The starting design is a 64-residue helical minibinder that lays its first helix across the strands and neighbouring loops of a Rosaceae protein, a leucine-rich repeat-containing N-terminal plant-type domain-containing protein. All structures and binding effects described here come from computer prediction, and none from the bench.

Target: MMDIYRLNISHYFLLLFCLFGNIGLASTNVKSICIEEERQALVSFKQDLKDPSGRLSSWVGHDCCQWEGISCNNRTGHVAKMDLRSPYPYPRQPDEEWGSSLGGKINPSLLSLKHLHYLDLSLNNFQGIPIPKFFGELKSLRYLNISFAWFGGEIPPSLGNLSNLNYLDLSSSYYVSKNLNWLSHLSSLKYLNLNRVNLSSTRGVTNWMHDVNMLPSLLELHLSAGFSTLLALENLIYNGIPSIVLFQENLQASNF

Starting binder: ETKKEKELKEAIEDMLIAEMTEEEAVDNYKESGSEEDKKEAEEAKKVYKKKKANYQKKLKEVNQ

Predicted structure:
């Protein structure tokens, strides 16, 4: 049994911990430290999406760090990762037109996520809308995967503003690029996937090869066979790209 | 995609994610100085080294 002076000291230490110390209680508050501005940004983002399978039904309540697809920095509570990759993009049953795919519109409220470094929207169905130009303002991004998400139009040159980007997967059959000169600004890029990207509107093979060769950190490049020849592939290897993976579904026998 | 090409793609993705995780853990330790954050940063470095070694292995398998 504590005597009076030990009880009094313990009481005052508890009060001081409440005023100055947040370490012991902060570890229990990590999941309640979802930044309210960021939570509201995610709510706005969800509202513009079509979500027929209900994948975002967990996006309720105060702690956005517990929401499916959302991960936060344990120390700061900032949203660090958004993983909305569709696990089954095709219907499994006749009444599931979309499978698990998301669609609709991509709300620029994501710009409130100042610390977002991982964004995966792959294997969804955005029904041909353009890749948002504002993605180039998500300056903290290090991983961007929008593969097979049915984006259309031109790849926005603003993606070149993502100077911290390490991983970019743009593989799809729906969008085109006039040129790839914005790639030269991606000084940190280590992985680039352009499988099934339509490069035919570029100003010739040497234009996109030049832009890709200007990537100083690139470790791995994925291309479709239809956009490269053996000679173009040899030029990319000669100019120092360490690994080039060629996508060849029906040409691999003799040309490689 | 061949099986080896799919595995290579997964391996570089895993490596780069582990690198990001390590850098975040290191930054947390720099800000806090705590022994718990130091241990987390050390563990994340071990995971990154393992994922990098796996990527190098898968790269050799694709190039054979």
């Amino acid at each position: 049994m504590m005597d009076i002076y030990r009880l009094n000291i313990s009481h005052y230490f508890l009060l001081l911990f409440c005023l100055f110390g947040n370490i012991g209680l902060a570890s229990t508050n990590v999941k309640s430290i979802c930044i309210e501005e960021e939570r509201q940004a995610l709510v706005s983002f969800k509202q513009d999406l079509k979500d027929p399978s209900g994948r975002l039904s967990s996006w309720v309540g105060h702690d956005c760090c517990q929401w499916e697809g959302i991960s936060c920095n344990n120390r700061t509570g900032h949203v660090a990762k958004m993983d909305l990759r569709s696990p089954y993009p095709y219907p499994r049953q006749p009444d599931e037109e979309w499978g698990s795919s998301l669609g609709g519109k991509i709300n620029p409220s994501l710009l409130s996520l100042k610390h977002l470094h991982y964004l995966d929207l792959s294997l969804n169905n955005f029904q041909g809308i353009p890749i948002p130009k504002f993605f180039g303002e998500l300056k903290s991004l290090r991983y961007l995967n929008i593969s097979f998400a049915w984006f259309g139009g031109e790849i926005p040159p603003s993606l070149g503003n993502l100077s911290n980007l390490n991983y970019l997967d743009l593989s799809s059959s729906y969008y085109v690029s006039k040129n790839l000169n914005w790639l030269s600004h991606l000084s940190s890029l280590k992985y680039l996937n352009l499988n099934r990207v339509n490069l035919s509107s570029t100003r010739g093979v040497t234009n996109w090869m030049h832009d890709v060769n200007m990537l100083p950190s690139l470790l791995e490049l994925h291309l479709s066979a239809g956009f490269s020849t053996l000679l173009a592939l040899e030029n990319l290897i000669y100019n120092g790209i360490p690994s080039i993976v060629l996508f060849q579904e029906n040409l691999q026998a003799s040309n490689f | 995609e061949t099986k080896k090409e799919k595995e290579l793609k997964e391996a570089i993705e895993d490596m780069l994610i582990a690198e990001m995780t390590e850098e975040e853990a290191v930054d947390n330790y720099k800000e806090s100085g705590s022994e718990e954050d130091k241990k987390e940063a050390e563990e994340a470095k071990k995971v990154y080294k393992k994922k990098k070694a796996n990527y190098q292995k898968k790269l050799k398998e694709v190039n054979q």

Along that helix, binder residues L8, I12, L16, I17 and M20 rest against a stretch of the target that includes Y118, Y143, Y167, Y191 and E220. Binder E19 and E23 form salt bridges with target K190 and R142, while E24 and N28 reach the target loop carrying N73 and R75. Each design below makes substitutions in the parent sequence, meaning the best binder so far, and is compared with it.

Q: What does K51R do?

A: It ranks about level, so the parent sequence stays. Position 51 is on the binder's second helix, where neither lysine nor arginine keeps hold of the target.

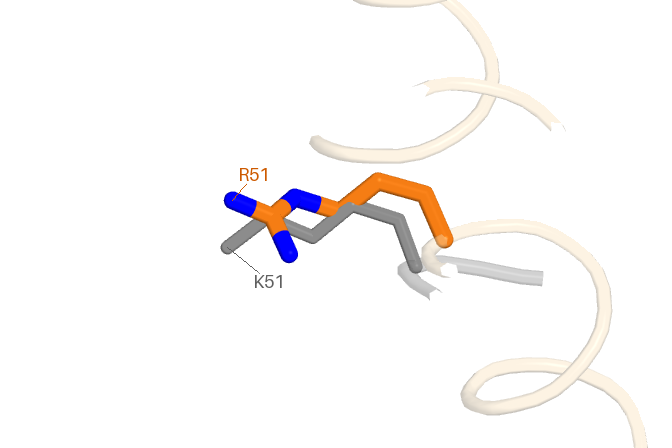
K51R, with no target residue near enough to draw; close-ups show old side chains in gray, new ones in orange and target residues in blue. Each close-up shows one of several predicted models, with close polar atoms joined by dashes; a bond that most other predictions lack is treated as absent in the text.

Q: How does K9M+N28Y fare?

A: It is predicted to bind far more weakly and has no reliable placement. Binder K9 lay against target Y191, and N28 hydrogen-bonded to target N73 and R75. Losing the lysine's charge or crowding the loop with a ring could each be responsible.

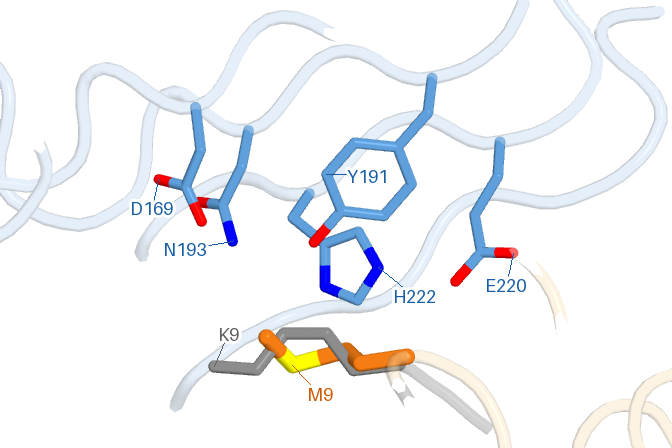
K9M near target Y191, E220 and H222.

Q: What about E5Q+E13R?

A: This pair ranks higher and becomes the parent sequence. Binder Q5 touches target V245 as E5 did. E13 sat near the like-charged target D120, whereas R13 forms a salt bridge with it, keeps the contacts with target Y143 and Y167, and adds a hydrogen bond to Y118. Binder E40 also gains a hydrogen bond to target N74. Relief of repulsion is a plausible cause, though neither substitution is tested alone.

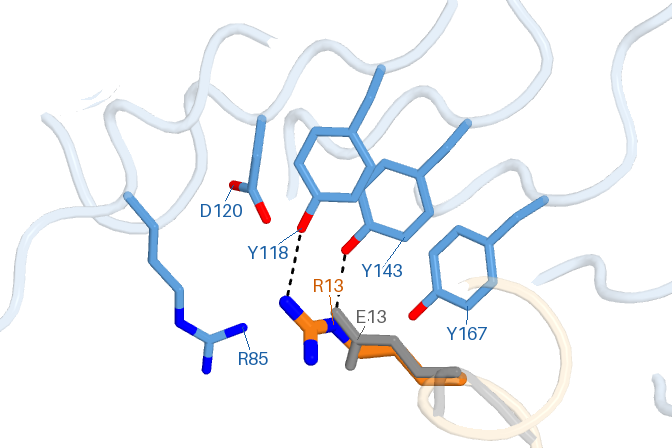
E13R among target Y118, D120, Y143 and Y167.

Q: What happens with E1W+L8Y?

A: The design comes out far behind in the prediction, with its position uncertain. Binder E1 began against target F247, and L8 rested on target E220. Both replacements are bulky aromatics, and either may fit poorly.

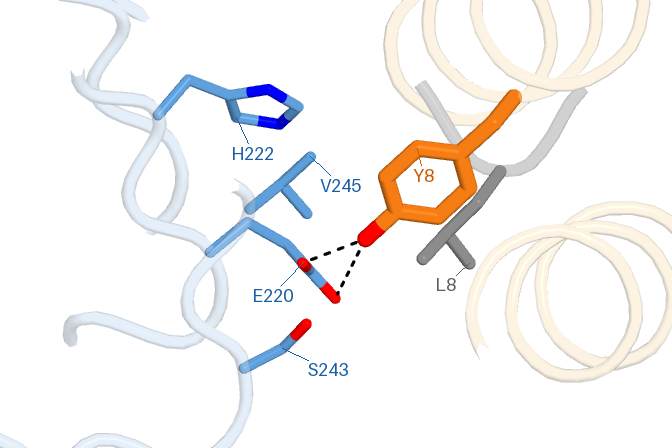
L8Y near target E220, H222 and V245.

Q: And E23D?

A: It is predicted to bind more tightly and is carried forward. Binder D23 retains the salt bridge to target R142 with one fewer methylene, while binder E40 loses its hydrogen bond to target N74. The shorter acid may pay less for being held still, but the contacts alone do not explain the gain.

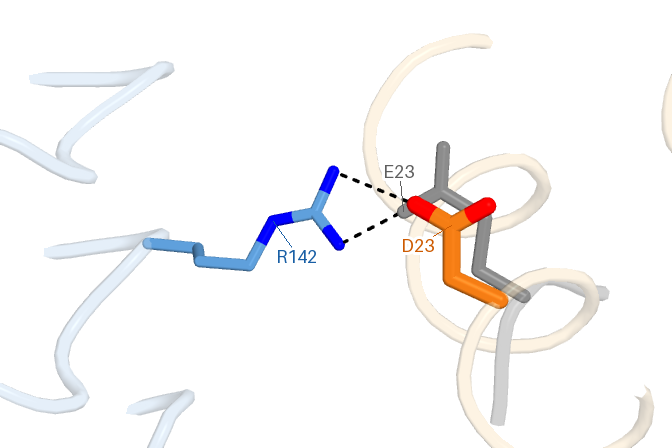
E23D beside target R142.

Q: What does K51R do in this new parent sequence?

A: The ranking is essentially unchanged, and the lysine stays. Neither side chain makes a lasting contact with the target.

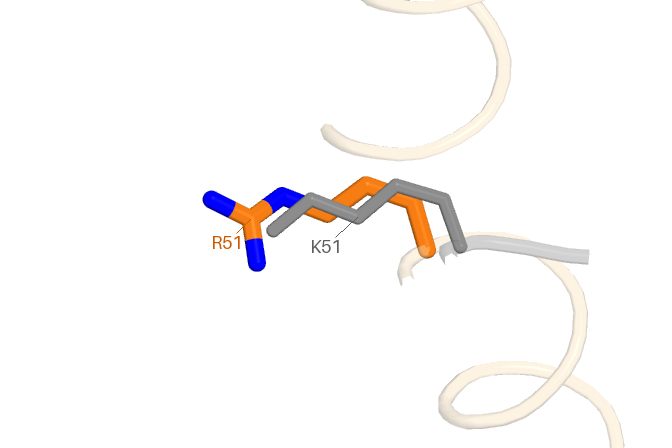
K51R, with no target residue close enough to show.

Q: Where does L8I+N28Q land?

A: It ranks lower. Binder I8 still meets target E220, but Q28, while touching target R75, loses the hydrogen bonds to N73 and R75. Binder E24 and E31 also let go of that loop, although Q5 gains a hydrogen bond to the backbone of target L246. The longer amide may suit the loop less well, but I8 could contribute too.

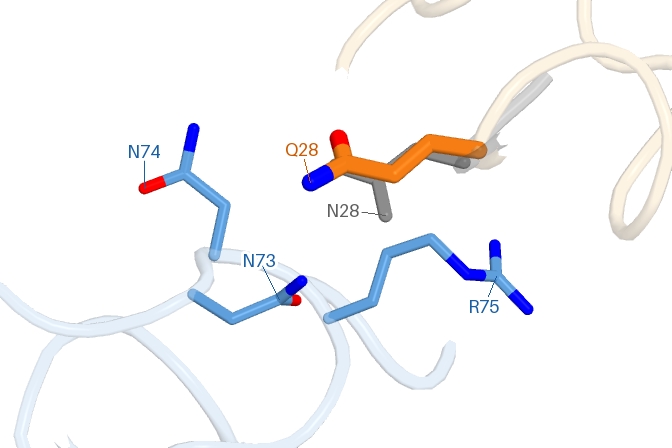
N28Q beside target N73, N74 and R75.

Q: What is the effect of I12E?

A: Predicted binding is much weaker, and no trustworthy arrangement emerges. Binder I12 nestled against target Y191, L219 and E220. Glutamate probably both spoils that hydrophobic contact and repels E220.

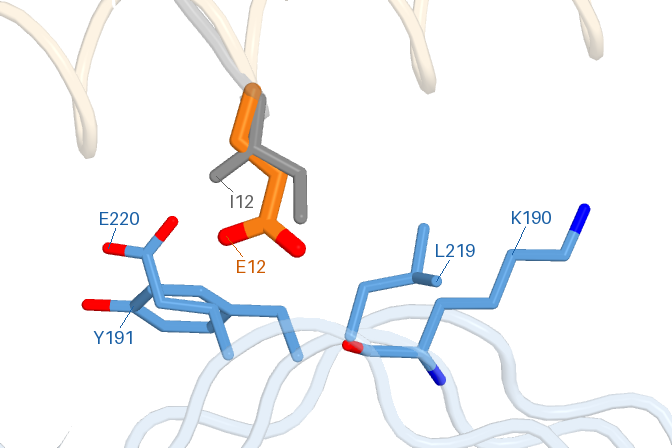
I12E, laid onto the earlier design's pose, near target Y191, L219 and E220.

Q: How about I12G+L16I?

A: This design falls far behind in the prediction and cannot be placed with confidence. Glycine removes the side chain that met target Y191 and L219, and it tends to destabilize helices. Isoleucine branches closer to the backbone than binder L16, which lay against target Y167 and K190. Either could undermine the fit.

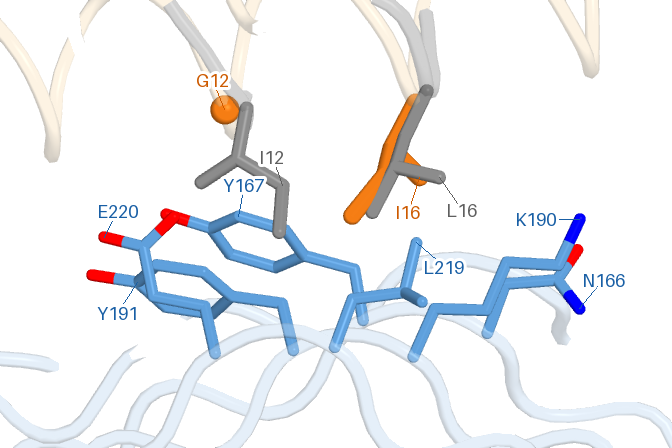
I12G+L16I facing target Y167, K190, Y191 and L219.

Q: What comes of M20K+D27E?

A: It ranks much lower, with no dependable binding geometry. Binder M20 sat against target H117, R142 and Y143, while D27 had no stable partner. A positive charge beside R142 is the likelier problem, though the pair cannot prove it.

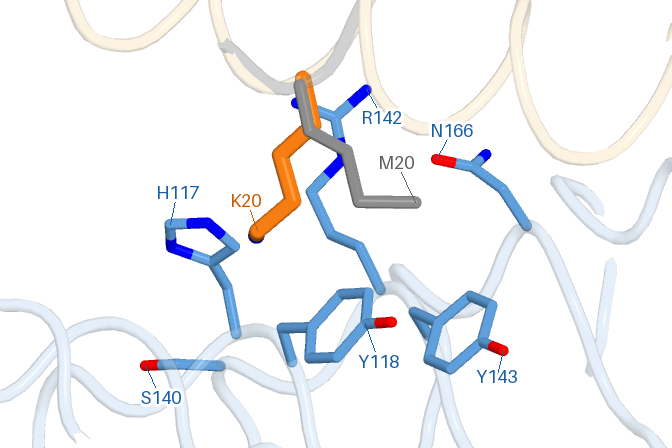
M20K, laid onto the earlier design's pose, near target H117, R142 and Y143.

Q: How does I12L+I17K compare?

A: The design is predicted to bind far more weakly, and its placement is unresolved. Leucine keeps binder position 12 hydrophobic but changes its shape. Lysine puts a charge where I17 touched target Y118 and Y143, near target K81. That charge may be costly, as may the altered shape.

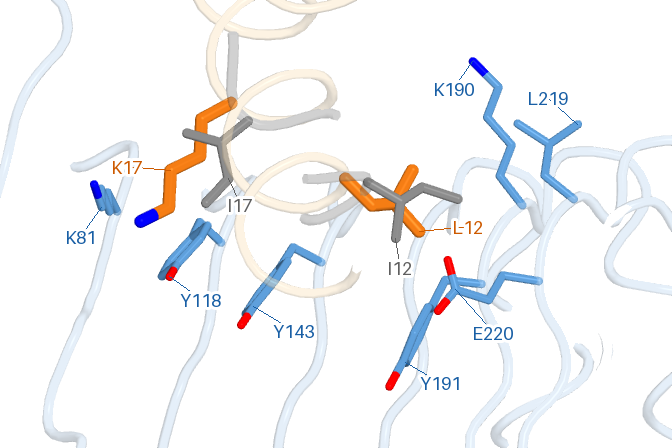
I12L+I17K with target K81, Y118, Y143 and Y191.

Q: What does Q5L+R13F bring?

A: It comes out well behind in the prediction, without a credible docking position. Binder Q5 touched target V245. R13 hydrogen-bonded to target Y118 and Y143, which a phenylalanine side chain cannot do, so these tyrosines may need more than a nonpolar neighbour.

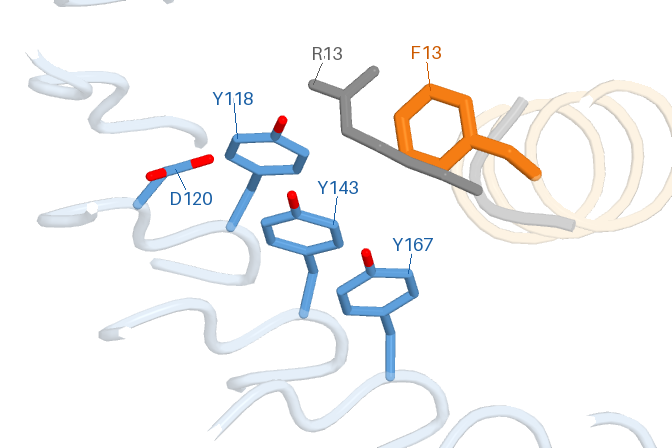
R13F among target Y118, D120, Y143 and Y167.

Q: And K9F+I12N?

A: The ranking drops steeply, and the binding mode is uncertain. Binder K9 lay along target Y191 and H222, next to I12. A rigid ring at 9 and a polar amide at 12 plausibly disturb their shared fit around Y191.

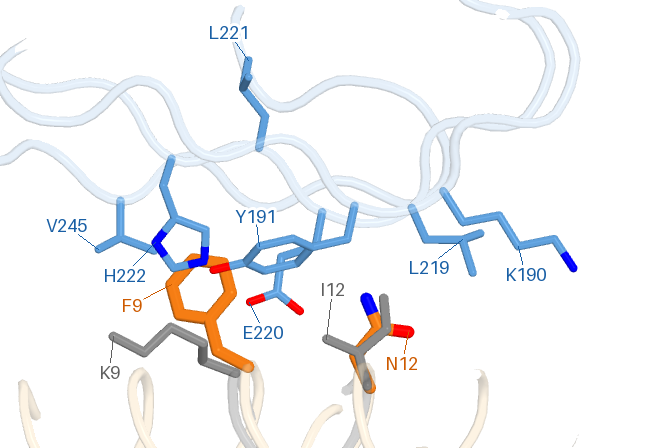
K9F+I12N, laid onto the earlier design's pose, near target Y191, L219 and H222.

Q: What happens with R13F+N28Y?

A: Far weaker binding is predicted, with no convincing placement. The pair replaces the binder's hydrogen-bonding partners for target Y118 and Y143 and for target N73 and R75. Both substitutions have appeared before, but never alone, so their shares remain unknown.

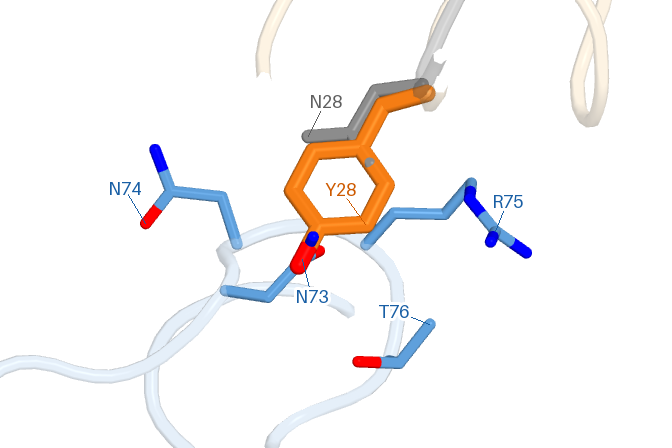
N28Y, laid onto the earlier design's pose, beside target N73 and R75.

Q: How does T21D+E40L fare?

A: It comes out ahead in the prediction and becomes the parent sequence. Binder T21 had no lasting contact, but D21 forms a salt bridge with target K81. On the second helix, E40 only grazed target N74, and L40 has no regular partner. Binder E24 moves its hydrogen bond from target N73 to H117. The new charge pair is the likeliest benefit.

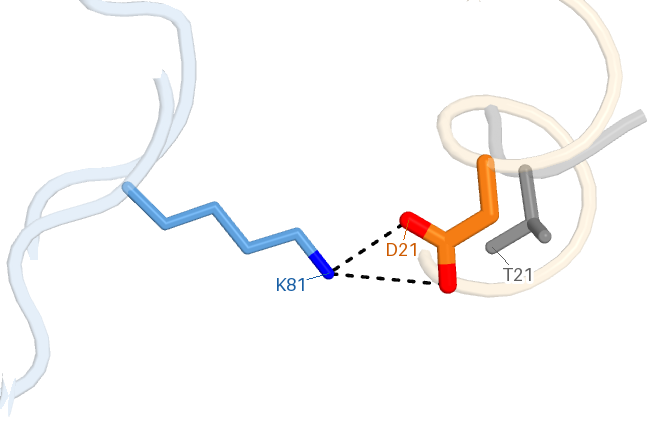
T21D beside target K81.

Q: What about E1L+M20Y?

A: It ranks far lower and cannot be positioned reliably. Binder E1 merely brushed target F247, while M20 fitted against target R142 and Y143. A stiff ring may be unable to follow that surface as flexible methionine does, although L1 is not cleared.

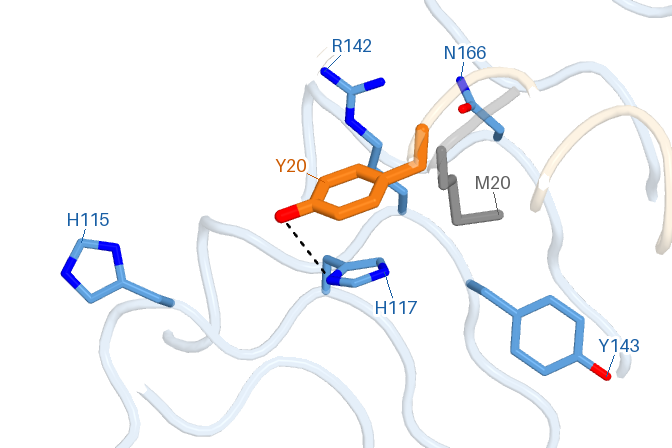
M20Y near target H117, R142 and Y143.

Q: What does D21S do?

A: The design is predicted to bind more weakly. Serine gives up the salt bridge to target K81, and binder E24 switches back from target H117 to N73. Since L40 is still present, this supports a contribution from the aspartate itself.

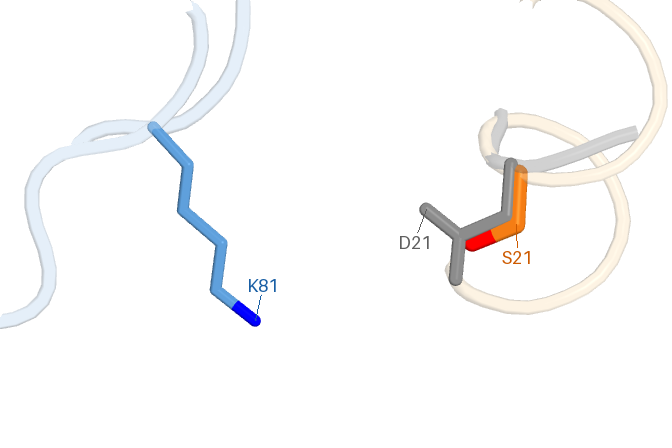
D21S beside target K81.

Q: Where does L8Y+I12E land?

A: It finishes far behind in the prediction, with the binder shifted. Binder Y8 hydrogen-bonds to target E220 and touches H222, but E12 trades its hydrophobic contacts for a spot near that same acid. Binder K9 leaves target Y191 and H222, Q5 slides from target V245 to F247, R13 pairs with target D83, and L16 meets target Y143. The new contacts apparently cannot compensate, in keeping with the result for I12E alone.

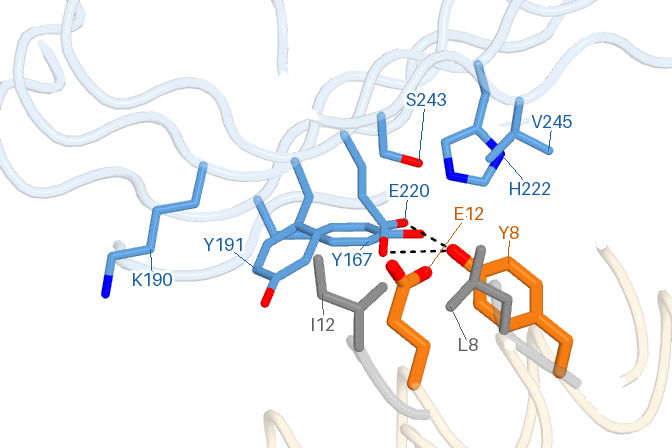
L8Y+I12E near target Y191, E220 and H222.

The best design overall carries E5Q+E13R+T21D+E23D+E40L. It ranks far higher than the start, and its interface is predicted with confidence.

Final binder: ETKKQKELKEAIRDMLIAEMDEDEAVDNYKESGSEEDKKLAEEAKKVYKKKKANYQKKLKEVNQ

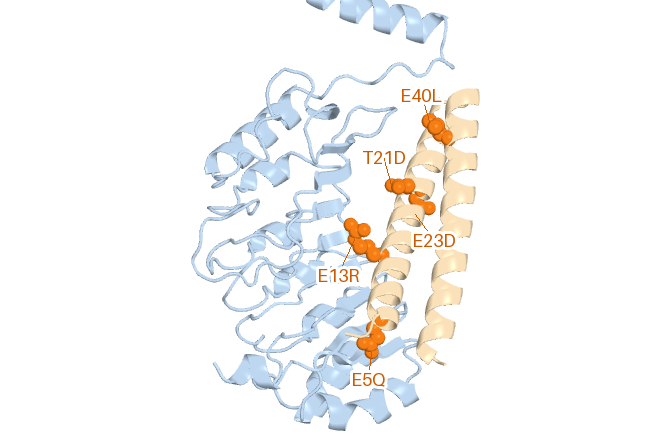
The final complex, with the target pale blue, the binder pale orange and side chains that differ from the start as orange spheres.

The predictions favor a helix with a nonpolar stripe against the target's tyrosine-rich surface: binder L8, I12, L16, I17 and M20, with K9 alongside. Every design that changes one of these ranks lower, although only position 12 is tested alone, where an acid near target E220 is strongly disfavored.

Around the stripe, they favor matched polar groups. Binder R13 hydrogen-bonds to target Y118 and Y143, though its salt bridge to D120 does not persist in the final model. Aspartates at binder positions 21 and 23 pair with target K81 and R142, E19 pairs with target K190, and the short amide of N28 holds target N73 and R75. The predictions argue against adding charges to the stripe or aromatic rings along this face, though most of that evidence comes from paired substitutions.